Nanobody edits against an ABM domain-containing protein

The target is an ABM domain-containing protein from Hyphomicrobiales.

Target sequence: MITLTATIRCKPGAEDVVRAALVEVGDFAAKNEPRTLSFFVTAGDTPGVFVTHERFADRAAMEAHNAGAGSKGFFAATEGLLAGVDVVTGSEIFPPT

Starting nanobody binder, numbered sequentially along the chain: QVQLVESGGGLVQAGGSLRLSCTASGYSISVKIMAWYRQAPGKERELVAAISKKGDTSYADSVKGRFTISRDNTKNTVSLQMDSLKPEDTAVYYCNALILDRSADDLGVFWGQGTQVTVSS

Modelled complex:
Amino acid sequence: MITLTATIRCKPGAEDVVRAALVEVGDFAAKNEPRTLSFFVTAGDTPGVFVTHERFADRAAMEAHNAGAGSKGFFAATEGLLAGVDVVTGSEIFPPT
Amino acid sequence: QVQLVESGGGLVQAGGSLRLSCTASGYSISVKIMAWYRQAPGKERELVAAISKKGDTSYADSVKGRFTISRDNTKNTVSLQMDSLKPEDTAVYYCNALILDRSADDLGVFWGQGTQVTVSS
């Protein structure tokens, strides 16, 4: 299992549009990416911060998602709306594998 | 097959107004996010305004209070009302949309051809 966590920071006033775009990419992944095992997004306690929580069958599945239509569509649709994106990838250590 | 058709550009004096319009058309599409970008000569393309299907909006700081984005979901039309125009608003304005093509199960961004807005002092 490979995990990806992205912290997405919006420019001021872009929060609701970025939220809408994140919902659309999540819905697309759920319907079209069977090797994306989990995809959910939380609104952070700080306004304009969103955190994605993504689980993939393997590294190839993660790379396919990142290169896929949903991910490309998100970044193209939010061009100029984001202040920053930080990504951390890793392997699950709990629960035990 | 997906097309964005823009209208409403032109020449206007500073302090004047223009209304841009853009219609997304295509077979079996769902239009998710619509936006306006602009590009002045020698500058990078920049976001002007965006609107979600639910009507949530975002504006560039330089246009807040002067520009209003709106959409008609039944016609897949986005409009940009531009008031109190300044010479620095002179640019080619591009319509942009995030569209789900249901027939292909494909989510992508589409661009219009652009419309010139010129604001004379």
């Amino acid at each position: 299992m490979i995990t990806l966590t992205a912290t997405i920071r919006c420019k001021p006033g872009a929060e609701d549009v970025v939220r809408a775009a994140l919902v659309e990419v999540g819905d697309f992944a759920a319907k079209n990416e069977p090797r994306t095992l989990s995809f959910f997004v939380t609104a952070g306690d700080t306004p304009g911060v969103f955190v994605t929580h993504e689980r993939f069958a393997d590294r190839a599945a993660m790379e396919a998602h990142n290169a896929g239509a949903g991910s490309k569509g998100f970044f193209a649709a939010t061009e100029g709306l984001l202040a920053g994106v930080d990504v951390v990838t890793g392997s699950e250590i709990f629960p035990p594998t | 097959q997906v097309q964005l058709v823009e209208s409403g550009g032109g020449l206007v004096q500073a302090g004047g107004s223009l209304r841009l319009s853009c219609t997304a058309s295509g077979y079996s599409i769902s239009v998710k996010i619509m936006a306006w970008y602009r590009q002045a000569p020698g500058k990078e393309r920049e976001l002007v305004a965006a609107i979600s299907k639910k009507g949530d909006t975002s504006y560039a700081d330089s246009v807040k209070g002067r520009f209003t984005i709106s959409r008609d979901n039944t016609k897949n039309t986005v409009s940009l009302q531009m008031d109190s125009l300044k010479p620095e608003d002179t640019a080619v304005y591009y319509c942009n949309a995030l569209i789900l093509d249901r027939s292909a199960d494909d989510l992508g961004v589409f661009w219009g051809q652009g419309t010139q807005v010129t604001v004379s002092s």

All structures and outcomes here are computed predictions, not measurements, and real binding may differ.

1. What do threonine in place of Leu98 and valine in place of Leu100, both in the binder's CDR3, do to binding? Result: They greatly impair predicted binding. Leu98 rests against target Gly73 and Ala77, and Leu100 against target Phe28, but the variant has no reliable pose. Shorter side chains may fail to reach these nonpolar surfaces, though neither edit is tested alone.

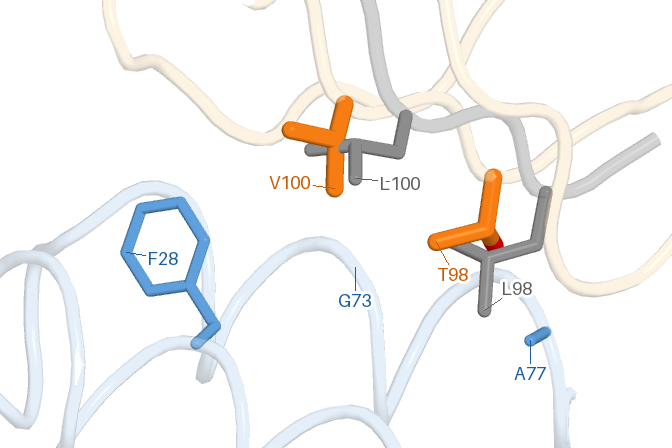
Thr98 and Val100 near target Phe28, Gly73 and Ala77, with old side chains gray, new ones orange and target residues blue. Here and below, any dashes link polar atoms that lie close in one sampled model; the text follows the consensus of the predictions, so the two can differ.

2. Would asparagine in place of Thr57, in CDR2, compromise the binder's hold? Result: Yes, the predicted hold is far weaker. Thr57 only grazes target Gly13 and Val17, yet the variant cannot be placed with confidence. Such faint contacts do not explain the loss.

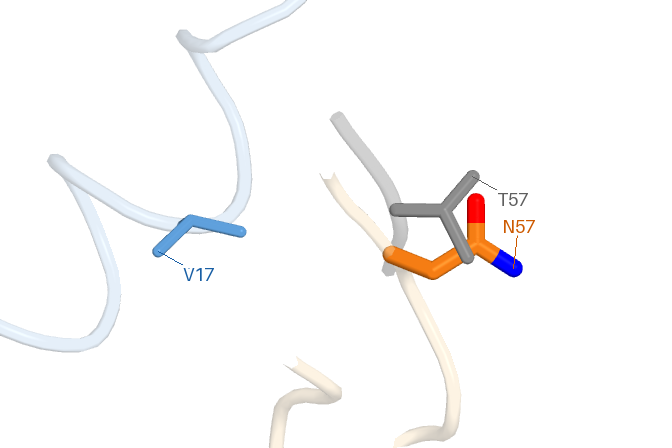
Asparagine in place of Thr57, near target Val17.

3. What is the verdict on valine in place of Leu107, in CDR3? Result: Unfavourable, with much weaker predicted binding. Valine keeps leucine's contact with target Phe28 and adds Ala69. Elsewhere, binder Ser58 gains target Val17, while binder Ile33 loses target Ala20. The shorter side chain may shift how the binder sits.

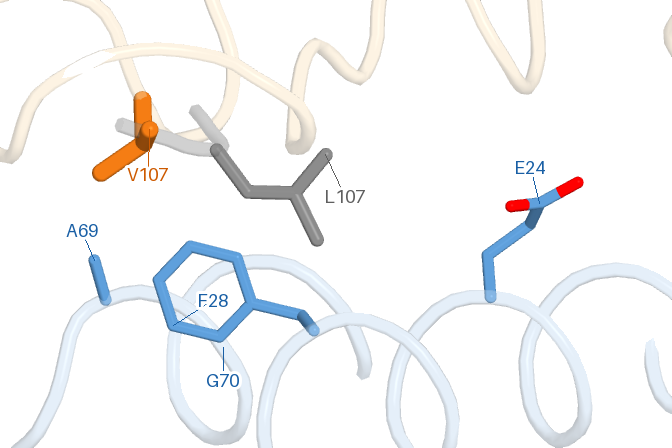
Valine in place of Leu107, with target Glu24, Phe28, Ala69 and Gly70.

4. Is binding preserved, improved or reduced with tyrosine in place of Lys32 (CDR1) and arginine in place of Asp56 (CDR2)? Result: Sharply reduced, the prediction says. Lys32 forms a salt bridge with target Glu24, which tyrosine cannot make. Asp56 lies against the like-charged target Asp16, which might suit arginine. No dependable pose emerges, however, and the two effects cannot be separated.

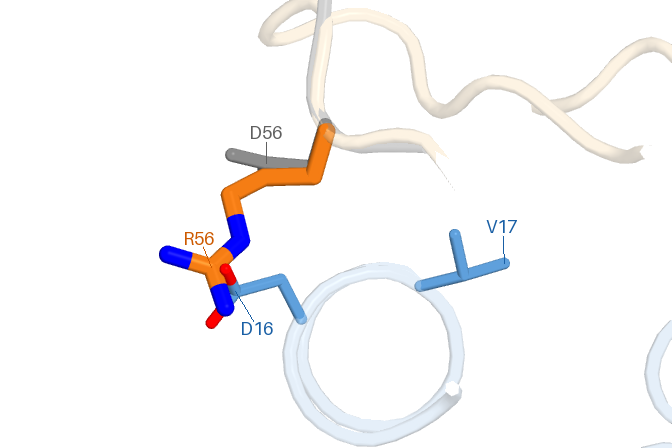
Arginine in place of Asp56, laid onto the earlier design's pose near target Asp16 and Val17.

5. Does the variant with arginine in place of Lys32 outperform the best design so far? Result: No, it is predicted to bind far less well. Arginine keeps the positive charge that pairs with target Glu24, yet the pose becomes uncertain. Lysine's slimmer shape may matter as well as its charge.

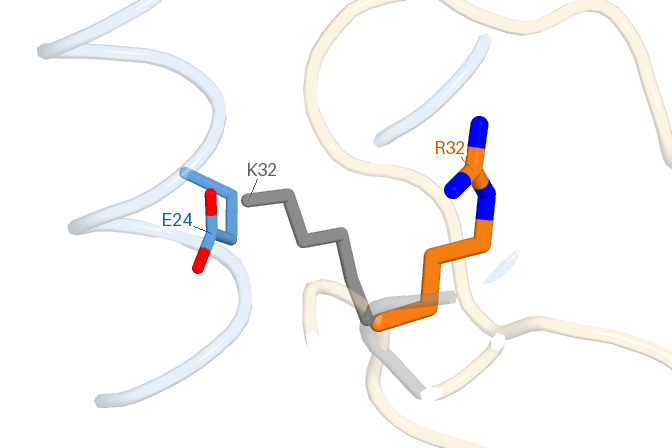
Arginine in place of Lys32, laid onto the earlier design's pose beside target Glu24.

6. Should we worry about leucine in place of Val109, in CDR3? Result: Yes, binding is predicted to worsen greatly. Valine lies against target Ala76 and Ala77, whereas the leucine variant finds no convincing pose. Small alanines let a helix come close, perhaps leaving no room for a longer side chain.

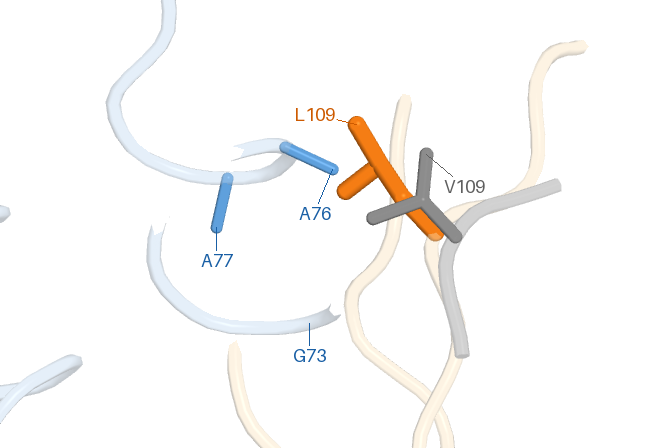
Leucine in place of Val109, near target Gly73, Ala76 and Ala77.

7. What does threonine in place of Ser52, in CDR2, do to binding? Result: It enhances predicted binding. Serine merely brushes target Val17 and Ala20, while threonine packs against both. Its extra methyl group probably fills a gap over this nonpolar stretch of helix. Thr52 is carried forward.

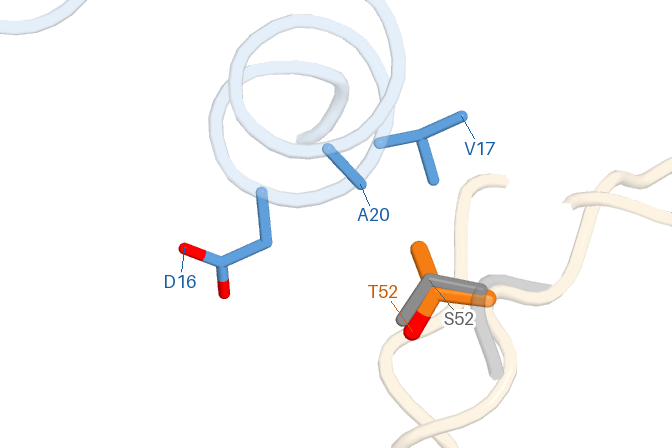
Threonine in place of Ser52, with target Asp16, Val17 and Ala20.

8. Would asparagine in place of Asp105, in CDR3, compromise the hold? Result: Unlikely; the hold is expected to tighten. Aspartate hardly meets target Phe28 and Asn32, whereas asparagine hydrogen-bonds to that Asn32. The edit also removes a negative charge near an aromatic ring, which may be the real benefit. Asn105 joins Thr52 in the best design so far.

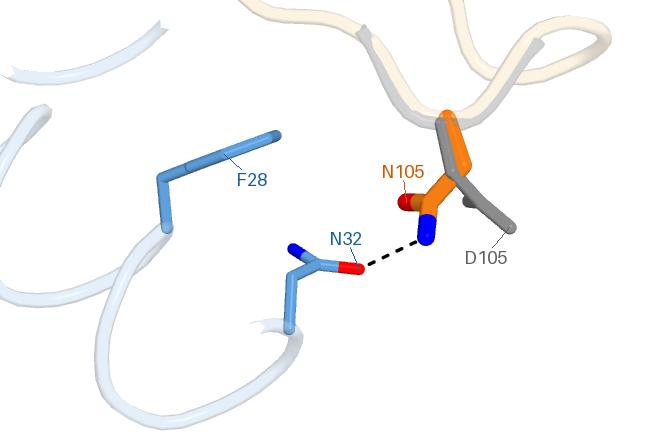
Asparagine in place of Asp105, beside target Phe28 and Asn32.

9. What is the verdict on tryptophan in place of Leu100? Result: Unfavourable, with weaker predicted binding. Tryptophan keeps leucine's contact with target Phe28 and spreads onto Asp27 and Lys31. The broader contact does not pay, possibly because the large ring covers charged residues that prefer water.

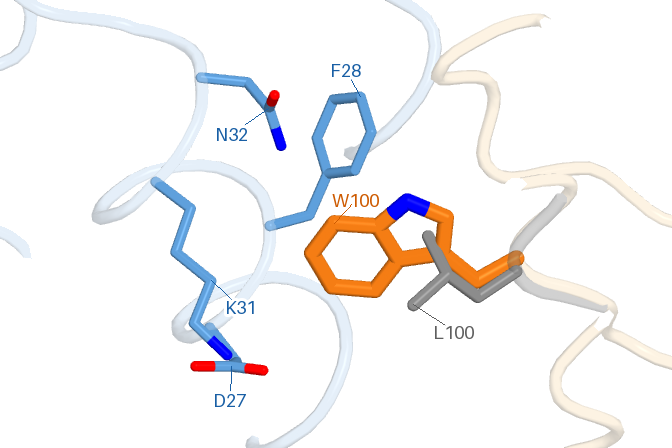
Tryptophan in place of Leu100, with target Asp27, Phe28, Lys31 and Asn32.

10. Is binding preserved, improved or reduced with glycine in place of Asn105? Result: Roughly preserved in the prediction. Glycine gives up the hydrogen bond to target Asn32 and only skims that residue and Phe28. The bond thus seems dispensable, suggesting that the earlier gain owes more to removing aspartate. Asn105 stays.

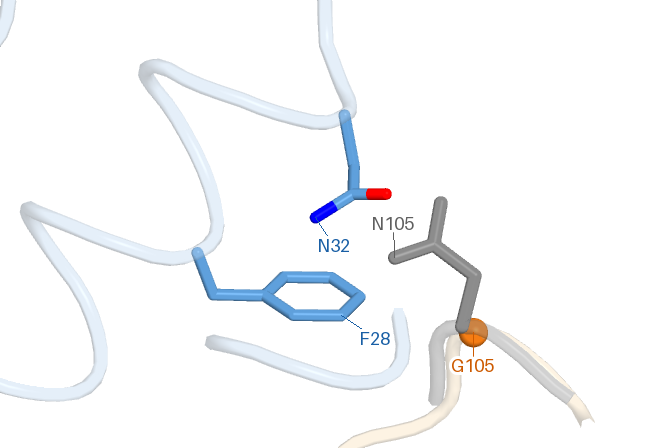
Glycine in place of Asn105, near target Phe28 and Asn32.

11. Does the variant with isoleucine in place of both Lys32 and Leu100 outperform the best design so far? Result: No, its predicted binding falls far short. Binder Ile32 still touches target Glu24 but cannot form the salt bridge. Ile100 loses target Phe28 and only grazes Glu24, and binder Ile33 leaves target Ala20. Either edit, or both, could be responsible.

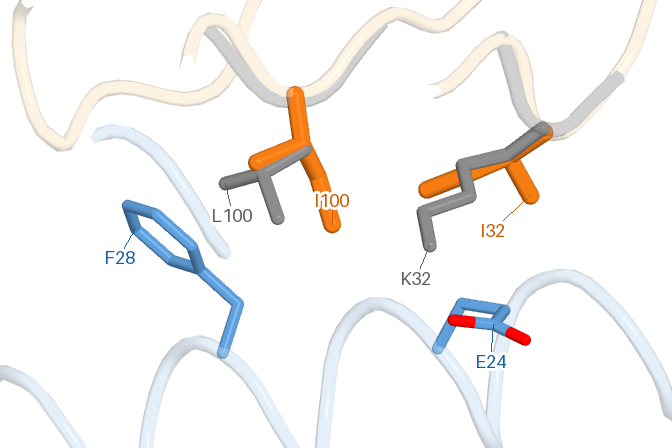
Isoleucine in place of Lys32 and Leu100, with target Glu24 and Phe28.

12. Should we worry about proline in place of Thr52 and arginine in place of Lys54, both in CDR2? Result: No, together they should enhance predicted binding. Proline keeps threonine's contact with target Ala20 but gives up Val17. Lys54 has no lasting target contact, whereas arginine forms salt bridges with target Glu24 and Asp27. Elsewhere, binder Ile33 loses target Val17, and framework Tyr37 loses its packing and backbone hydrogen bond with target Glu79. The new charge pairs may outweigh these losses, but neither edit can be credited alone. Both are carried forward.

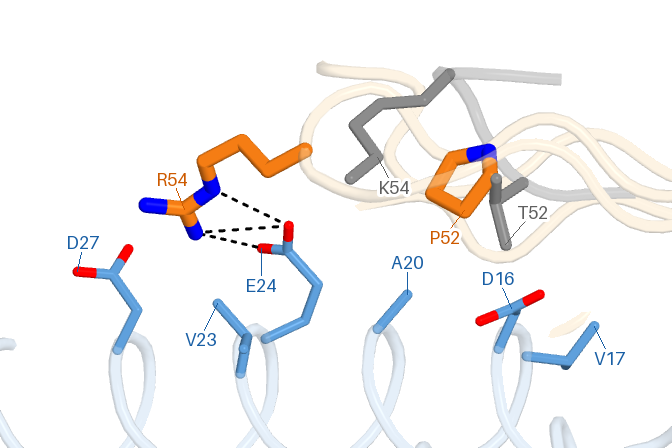
Pro52 and Arg54, with target Asp16, Val17, Ala20, Val23, Glu24 and Asp27.

13. What does leucine in place of Asn105 do to binding? Result: It severely impairs predicted binding. Asparagine now lies against target Phe28 as well as bonding to Asn32, while leucine makes only glancing contact with these and Ala69. Since glycine is tolerated in an earlier design, poor fit of a bulky nonpolar group seems a likelier cause than the missing bond.

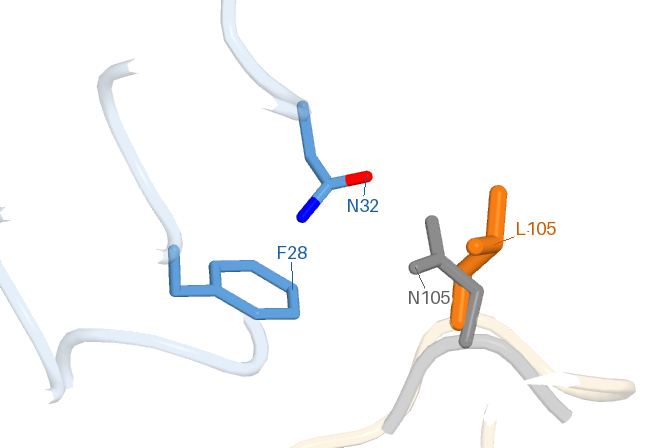
Leucine in place of Asn105, near target Phe28 and Asn32.

14. Would phenylalanine in place of Asp106, in CDR3, compromise the hold? Result: Yes, the modelled hold is much weaker. Aspartate scarcely reaches target Phe28 and Ala69, while phenylalanine settles against Ala69. That added contact does not explain the decline.

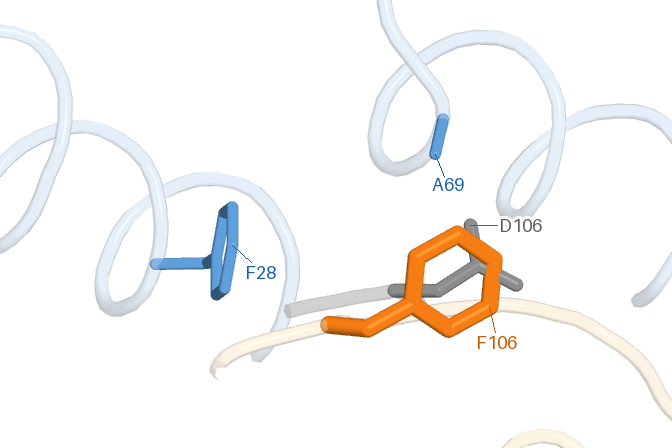
Phenylalanine in place of Asp106, with target Phe28 and Ala69.

15. What is the verdict on threonine in place of Ser58 (CDR2) and glycine in place of Leu98? Result: Strongly unfavourable for predicted binding. Ser58 touches target Asp16, and Leu98 now spans target Glu24, Gly73 and Ala77. The variant has no trustworthy pose. Removing leucine's side chain plausibly leaves a cavity between the helices, though Thr58 may also contribute.

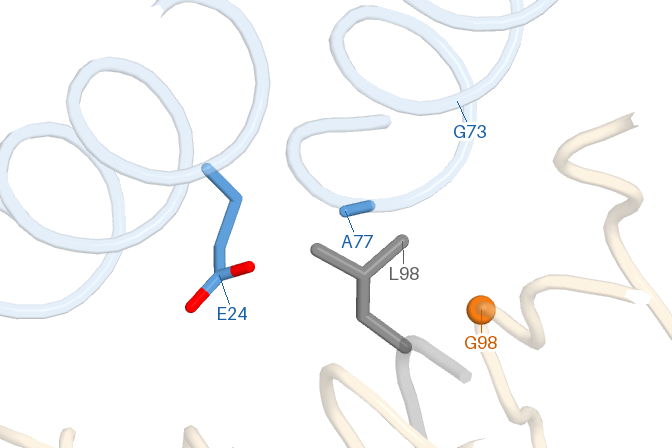
Glycine in place of Leu98, with target Glu24, Gly73 and Ala77.

16. Is binding preserved, improved or reduced with glutamate in place of Asp56? Result: Preserved, with little predicted change. Aspartate sits near the like-charged target Asp16, and the longer glutamate lies against it. Both carry the same charge, which may be why little changes. Asp56 stays.

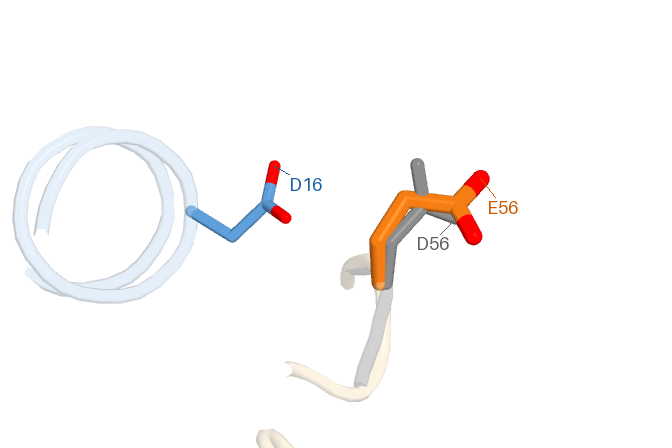
Glutamate in place of Asp56, beside target Asp16.

The best design overall is design 12, carrying Pro52, Arg54 and Asn105. It has a confidently modelled interface and is predicted to bind far better than the start.

Final sequence: QVQLVESGGGLVQAGGSLRLSCTASGYSISVKIMAWYRQAPGKERELVAAIPKRGDTSYADSVKGRFTISRDNTKNTVSLQMDSLKPEDTAVYYCNALILDRSANDLGVFWGQGTQVTVSS

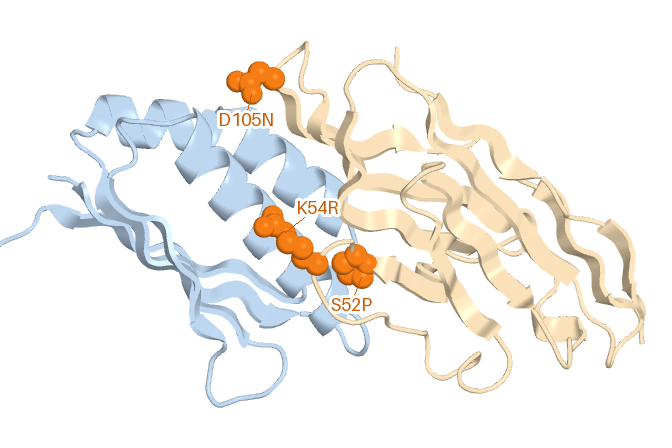
The final complex, with the target pale blue, the binder pale orange and side chains that differ from the start as orange spheres.

The predictions favor a binder that pairs positive charge with the target's acidic helix face: Lys32 with target Glu24, and Arg54 with target Glu24 and Asp27. They also favor closely fitted nonpolar side chains. The binder's Leu100 and Leu107 cover target Phe28, its Leu98 and Val109 cover target Gly73, Ala76 and Ala77, and its Ile33 and Pro52 meet target Ala20. Binder position 105, beside target Phe28 and Asn32, does best with a small, uncharged residue such as asparagine or glycine.

The predictions argue against resizing the aliphatic CDR3 side chains, replacing Lys32 even with arginine, and placing bulky nonpolar residues at binder positions 105 or 106. They also favor keeping Thr57 despite its faint contacts. On this target, touching more residues does not by itself improve predicted binding.